The target is a DUF3060 domain-containing protein from Mycobacteriaceae, possibly a single domain of it: MKWTAWAGALLALAAGCLGGAATAHAVPGDIHIYGVHETHVLDCNGGTLFVNGVNVTIHAVGSCWAVTMQGSQNTVIAENIVNDVTVYGYDQTVYYHNGDPLLFDRGRELGMTNRLQRVPA

The starting design is a 70-residue minibinder: HSRLANMSPEEYDAEMDKFDIEFAKLVAKLAKNSEESAEKVVELIQKYHEAREKGDPEALAEFLKELKSL

In silico complex, binder last:
């Protein structure tokens, strides 16, 4: 959460090349989707996926660092989510095949129904 | 002058999370009650993010105050 709110906090993640062979890679870019009634297929490429829409469906290949959703009736189906999932609003769905992210259903805290779960590939 | 220049990173993050939660409540209310078109809901999210990216808590508070008056 803090990372997405701070844009600049992602720069600190590059310093976290610990414990082994250093991986000198470009910092992954974040993906921002705004839309209504859209379907996308995209590769997070290690970045964070922001979905801000109504009735948007995303098939996220590769690895997402995190997924954050705002709006309603959006669906993300991800291959892998590493760090966290944060969902606002209602009737939102995040299915992921791999990873053990922290799950923050902020819509449930407001009495709203969302679905955040690991599913078989 | 904005409080932003004197906030610790932790204080800034807490303030922004508070605004994000309040904004999420308003968006959900508008979307669930079908009082606004889907396109207008997405436009409000875009406008919020634009204000959010500037990092100005006073501007975000004013945005939320206006949105609550709807």
């Amino acid at each position: 959460m803090k990372w997405t709110a701070w844009a600049g906090a992602l720069l600190a993640l590059a310093a976290g090349c610990l414990g082994g062979a250093a991986t000198a890679h470009a910092v992954p870019g974040d993906i921002h989707i705004y839309g209504v009634h859209e379907t996308h297929v995209l590769d997070c490429n290690g970045g964070t996926l922001f979905v801000n829409g109504v009735n948007v469906t995303i098939h996220a290949v590769g690895s997402c660092w995190a997924v954050t959703m705002q709006g309603s009736q959006n669906t993300v189906i991800a291959e892998n989510i590493v760090n966290d999932v944060t969902v606002y609003g209602y009737d939102q769905t995040v299915y992921y095949h791999n990873g053990d992210p922290l799950l923050f259903d902020r819509g449930r805290e407001l009495g709203m129904t969302n679905r955040l779960q690991r599913v078989p590939a | 002058h904005s409080r932003l220049a004197n906030m610790s990173p932790e204080e800034y993050d807490a303030e922004m999370d508070k605004f994000d939660i309040e904004f999420a409540k308003l968006v959900a209310k508008l979307a669930k009650n079908s009082e606004e078109s889907a396109e207008k809901v997405v436009e409000l999210i875009q406008k919020y993010h634009e204000a959010r990216e500037k990092g100005d808590p006073e501007a975000l508070a004013e945005f939320l105050k206006e949105l609550k008056s709807l």

The site spans target strands and neighboring loops. On binder helix 2, D17 forms a salt bridge with target R106, while I21, A24, K25, A28 and K32 meet target R106, Y88, L110, M112 and Y90, respectively. Helix 3 covers target Y34, V36, N52, G53, V54 and Q70, with binder H49 hydrogen-bonded to Y34.

All structures and outcomes here are computed, and none has been checked by experiment. Each variant mutates the parent sequence, meaning the best binder design so far.

## Variant 1

With D20Q, H49V and E58D, predicted binding improves greatly. Binder D20 only grazes target Y88, whereas neutral Q20 rests against the ring and hydrogen-bonds to target Q70. V49 trades the hydrogen bond to target Y34 for light contacts, binder R52 gains target W6, and position 58 stays off the interface. Glutamine's longer reach plausibly helps, although no mutation is isolated. All three are carried forward.

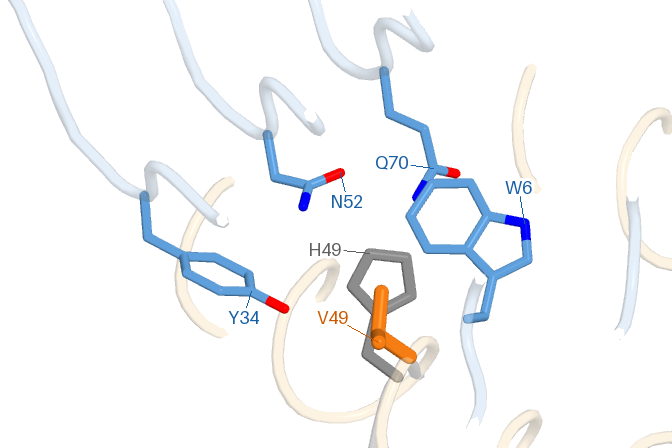
H49V is shown with the old side chain in gray, the new one in orange, and target W6, Y34, N52 and Q70 in blue. Each close-up shows one of several predicted models, with close polar atoms joined by dashes; a bond that most other predictions lack is treated as absent in the text.

## Variant 2

Under I21A and E35F, the computed affinity moves sharply downward. Binder I21 lies against target Y88 and R106, but A21 meets only target L110, and binder A24 also loses Y88. Position 35 has no lasting contact in either form, so reduced packing at 21 is the likelier cause. The parent sequence stands.

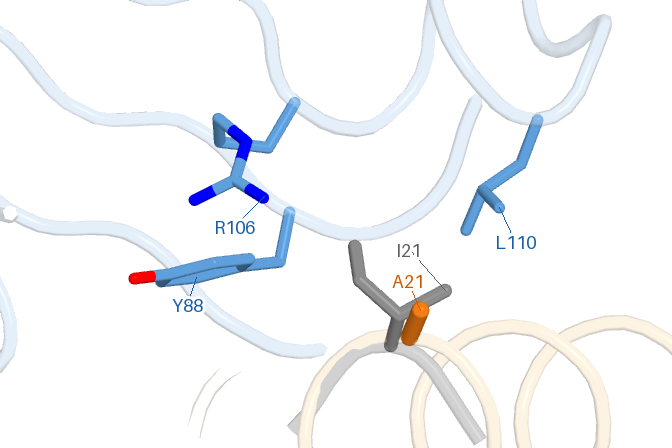
I21A is shown with target Y88, R106 and L110.

## Variant 3

Relative to the parent sequence, V49A with R52Y is predicted to strongly disfavor complex formation. In the parent, V49 brushes target W6, Y34, N52 and Q70, and R52 leans on that same tryptophan. The variant cannot be placed reliably, so there are no new contacts to explain the loss. Neither mutation is kept.

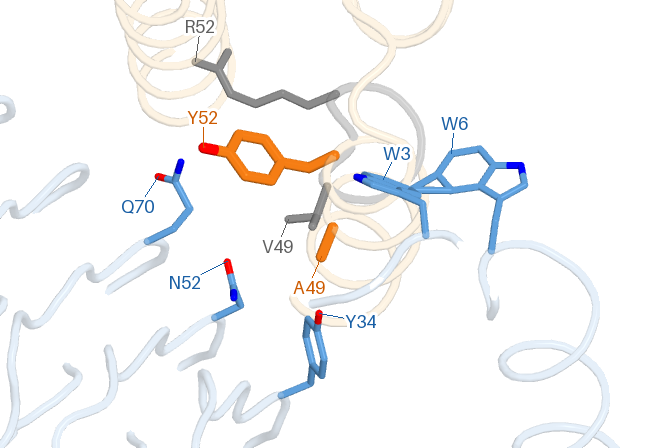
V49A and R52Y are shown with target W3, W6, Y34, N52 and Q70.

## Variant 4

With Q20L and E53Y, modelled binding weakens greatly. Leucine cannot supply the hydrogen bond that binder Q20 makes to target Q70, and tyrosine adds bulk where E53 meets target A7. Either could matter, but no dependable structure emerges to distinguish them, and both are dropped.

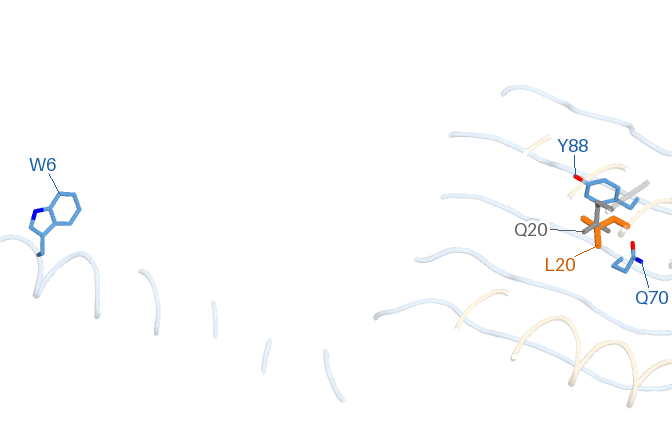
Q20L is shown with target W6, Q70 and Y88.

## Variant 5

Under A31R and I45Q, the expected affinity falls steeply. Binder A31 lightly touches target S72 and Y90, while I45 covers target N52 and Q70. A long charged residue at 31 may fit poorly, or a polar one at 45 may bury less favorably. The variant's binding geometry is uncertain, and the parent is retained.

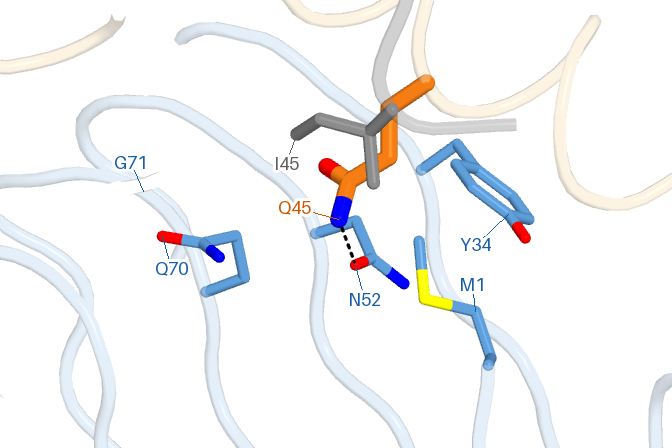
I45Q is shown with target Y34, N52, Q70 and G71.

## Variant 6

Relative to the parent sequence, K32M with Q46R is predicted to favor complex formation. The partners stay the same: binder position 32 lies on target Y90, and 46 on target Y34. Methionine and arginine both pair well with aromatic rings, but the contacts alone do not explain the gain. Both mutations join the parent sequence.

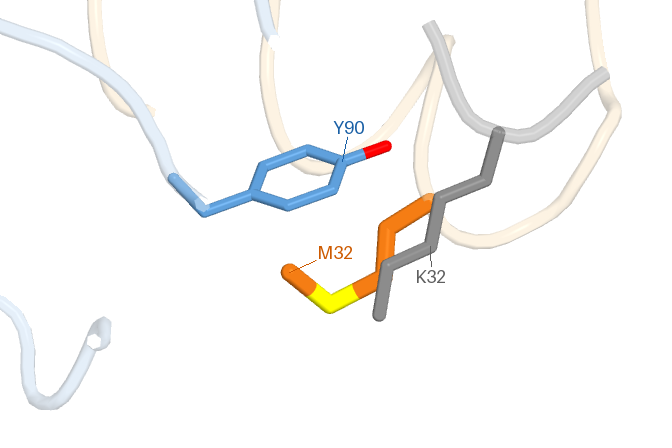
K32M is shown with target Y90.

## Variant 7

With Q20I and A38W, predicted binding weakens severely. Isoleucine removes the amide that bonds to target Q70, and tryptophan may be too large where binder A38 sits against target V36 and V54. These are inferences from the parent, since the variant has no trustworthy placement. It is discarded.

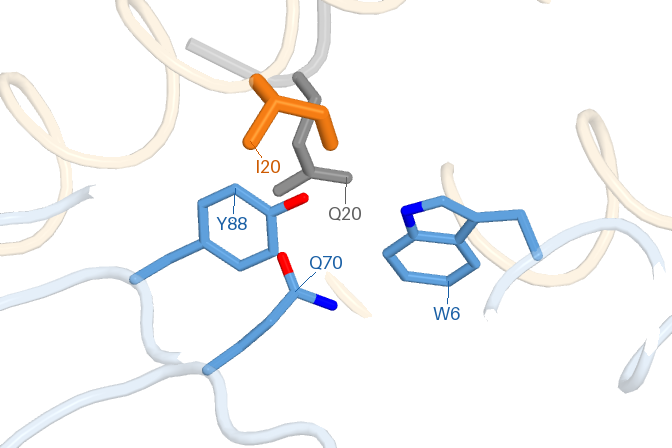
Q20I is shown with target W6, Q70 and Y88, with the variant laid onto the parent's pose.

## Variant 8

Under I21L and A31L, the modelled affinity moves downward. The binder docks differently: L21 keeps target R106 but exchanges Y88 for L110, and L31 meets target V54 and G71 where alanine met Y90. Side-chain shape may matter at 21, though the rearrangement makes the cause hard to assign. The parent is unchanged.

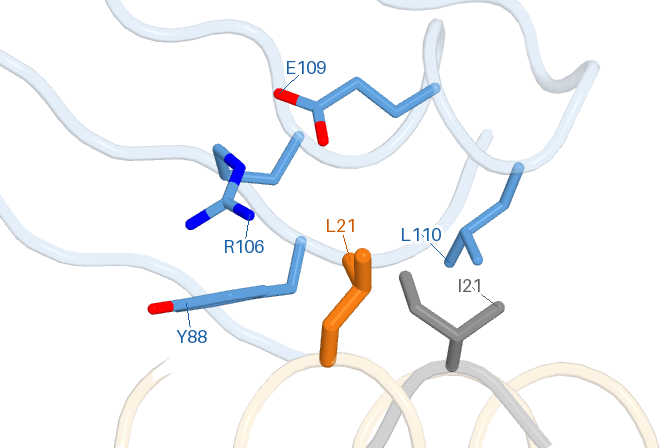
I21L is shown with target Y88, R106, E109 and L110.

## Variant 9

Relative to the parent sequence, A31L with L64V is predicted to leave complex formation about the same. L31 keeps target Y90 and adds V54 and G71, while position 64 remains off the interface. As the binder shifts, its V42 loses target V54, and its V49 and R52 lose target W6. Gains and losses may cancel, and neither mutation is adopted.

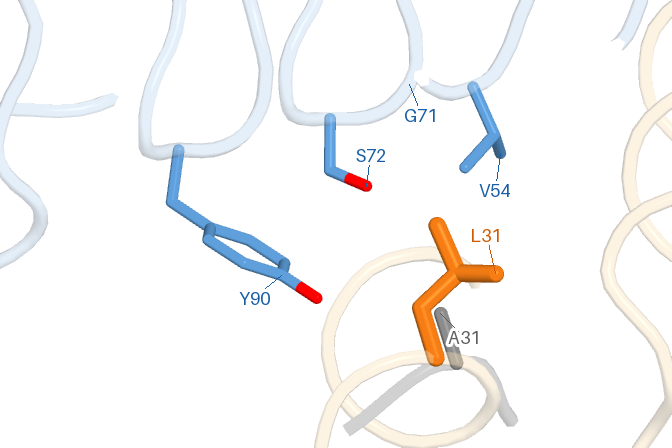
A31L is shown with target V54, G71, S72 and Y90, with the old binder laid onto the new pose.

## Variant 10

With Y48F and R52V, computed binding weakens greatly. Position 48 skims target Q70 either way, but the short V52 loses arginine's contact with target W6. The binder shifts, bringing its V27 onto target G71 while separating I21 from target Y88 and R106, and A31 from target Y90. The damage thus appears to spread to the other helix. Both mutations are dropped.

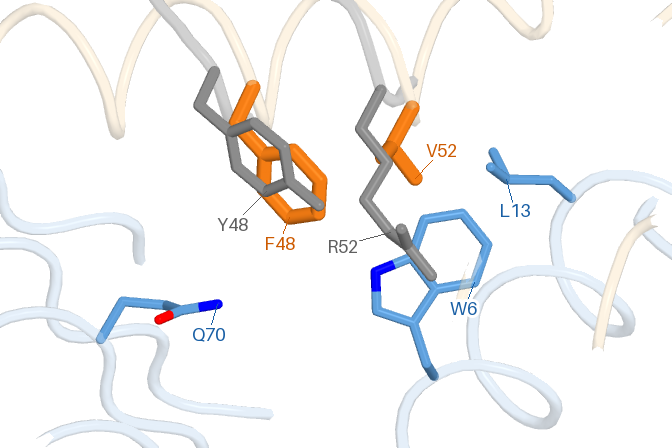
R52V and Y48F are shown with target W6, L13 and Q70, with the old binder laid onto the new pose.

## Variant 11

Under I21R and K25R, the predicted affinity drops sharply. R21 forms a salt bridge with target E109 but gives up Y88 and R106, while position 25 stays on target L110. Binder D17 loses its salt bridge to target R106, and binder A28 and V42 lose target Y90 and V54, respectively. The new charge pair apparently cannot repay these losses, and the parent stands.

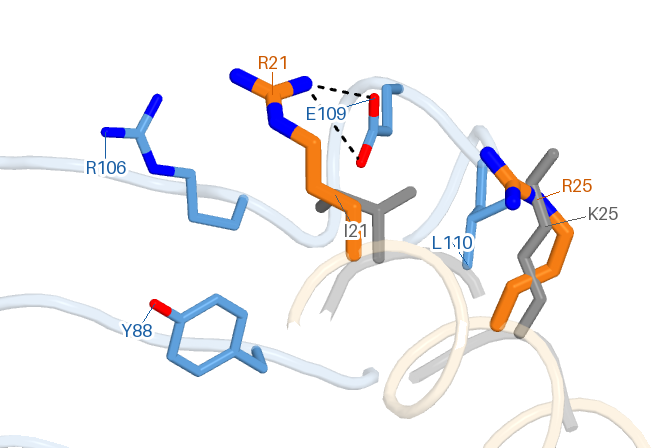
I21R and K25R are shown with target Y88, R106, E109 and L110.

## Variant 12

Relative to the parent sequence, Y12T, A38M and R52I are expected to strongly disfavor complex formation. Binder Y12 has no stable target contact in the parent, so suspicion falls on M38 crowding target V36 and V54, or on the removal of R52 from target W6. No reliable complex is available to check either idea, and nothing is kept.

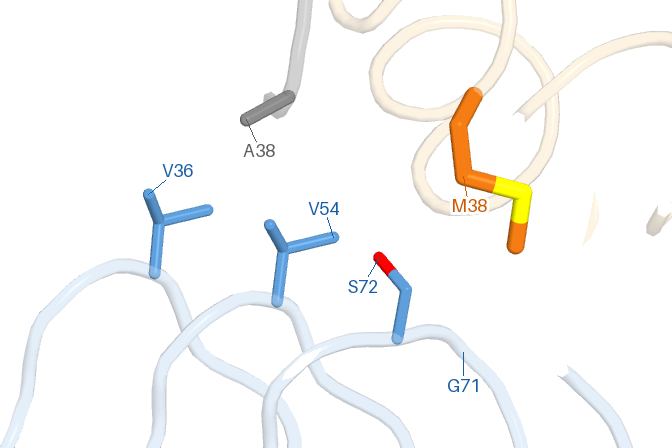
A38M is shown with target V36, V54, G71 and S72, with the variant laid onto the parent's pose.

## Variant 13

With M16L and Q20D, modelled binding becomes much weaker. Position 16 makes no persistent contact before or after. D20 keeps target Y88 but loses W6 and the hydrogen bond to Q70, which binder F23 now touches. The shorter, charged aspartate seems a poor substitute for glutamine, and the variant is set aside.

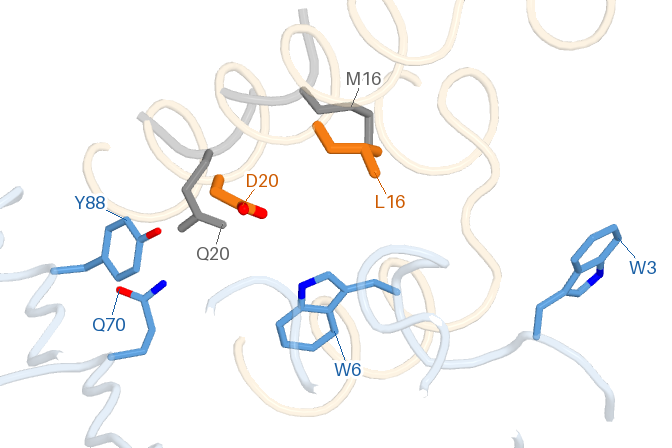
Q20D and M16L are shown with target W3, W6, Q70 and Y88.

## Variant 14

Under I21V, A31G and A38S, the computed affinity declines. V21 loses target Y88 and only grazes R106 and L110, while G31 retains just a faint contact with target Y90. S38 preserves alanine's contacts with target V36 and V54. Thinner packing at 21 and 31 is a reasonable explanation. The parent is retained.

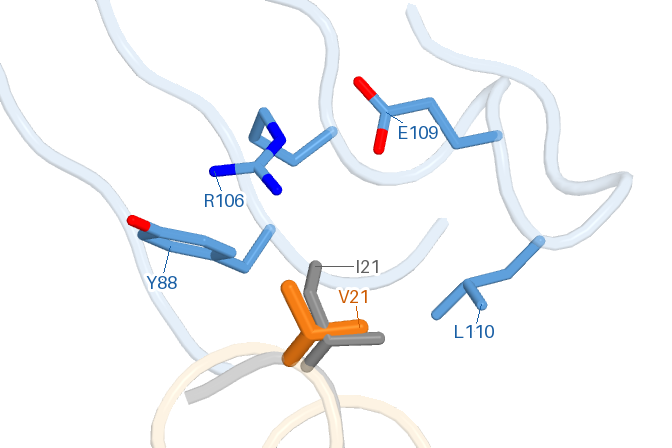
I21V is shown with target Y88, R106, E109 and L110.

## Variant 15

Relative to the parent sequence, D13S with E39F is predicted to disfavor complex formation. S13 loses aspartate's contact with target M1, and F39 meets target V36 just as glutamate does. Binder V49 and R52 also leave target W6, suggesting a looser fit at the target's N-terminal segment. Neither mutation is carried forward.

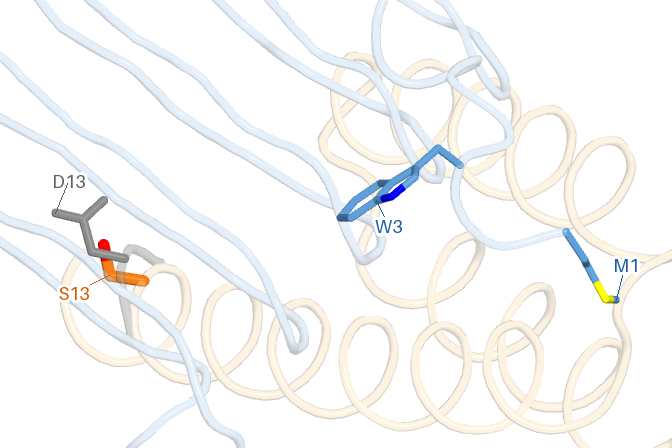
D13S is shown with target M1 and W3.

## Variant 16

With Q20Y, E39A and E53D, expected binding weakens greatly. Y20 keeps target Y88 but loses W6 and the hydrogen bond to Q70. A39 scarcely reaches target V36, and position 53 has no steady partner. In the shifted complex, binder F23 and V27 gain target Q70 and G71, but binder I21, A31 and V42 lose target Y88, Y90 and V54, respectively. The missing glutamine is again a plausible cause, and the parent stands.

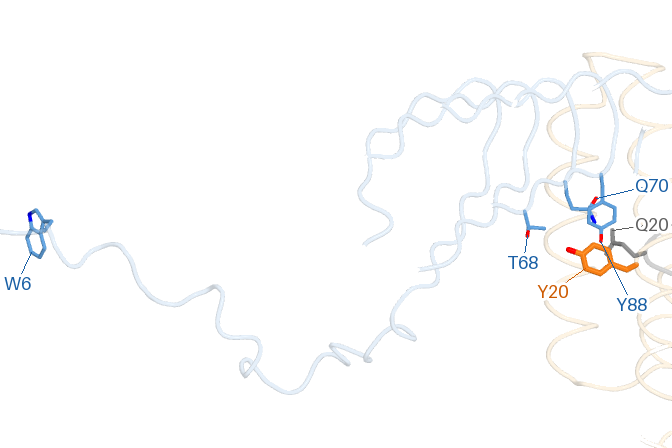
Q20Y is shown with target W6, T68, Q70 and Y88.

## Variant 17

Under A31L and I45M, the predicted affinity moves upward. L31 keeps target Y90 and adds V54, while M45 keeps target N52 and Q70 and extends over G53 and G71. Binder F23 gains target Q70 and binder M32 gains target M112, although binder V42 loses target V54. Flexible methionine may suit the backbone left exposed by glycines. A31L brings no net gain in its other pairings, which points toward M45 or the combination, but I45M is never tested alone. Both are kept.

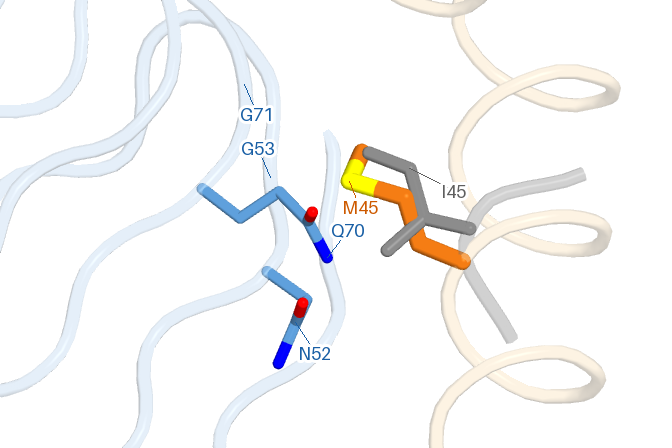
I45M is shown with target N52, G53, Q70 and G71.

## What the predictions favor

The best design overall is variant 17, which carries D20Q, A31L, K32M, I45M, Q46R, H49V and E58D: HSRLANMSPEEYDAEMDKFQIEFAKLVAKLLMNSEESAEKVVELMRKYVEAREKGDPDALAEFLKELKSL

Its interface is modelled with confidence, and it is predicted to bind far better than the starting design.

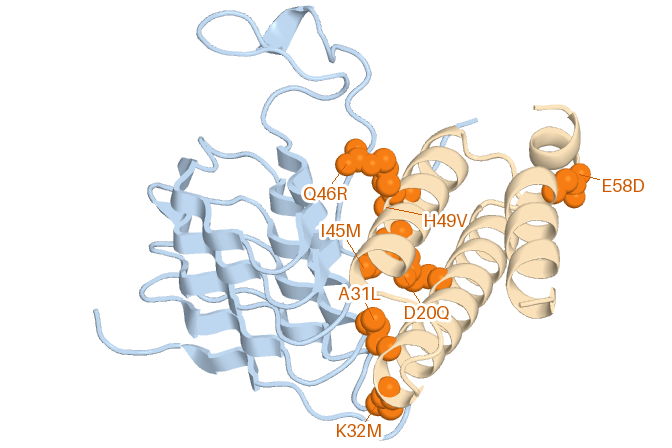
The whole final complex is shown with the target in pale blue, the binder in pale orange, and side chains that differ from the start as orange spheres.

On binder helix 2, the predictions favor an acidic D17 opposite target R106, a neutral Q20 that hydrogen-bonds to target Q70, and a branched, hydrophobic I21 against target Y88 and R106. Every replacement tried at 21 loses Y88, even leucine and valine. Further along, small A24 and A28 and larger nonpolar L31 and M32 cover target Y88, Y90, M112 and V54.

On helix 3, they favor a small A38 against target V36 and V54, hydrophobic V42 and M45 across the glycine-containing surface, and a long R46 beside target Y34.

The changes to avoid appear to be replacing binder Q20 or I21, adding bulk at 38, and introducing R31 together with Q45. Every variant that replaces binder R52 also fares much worse in prediction, although its contact with target W6 is not among the final design's main ones. Because all mutations arrive in groups, these preferences remain inferences, firmest where several variants agree.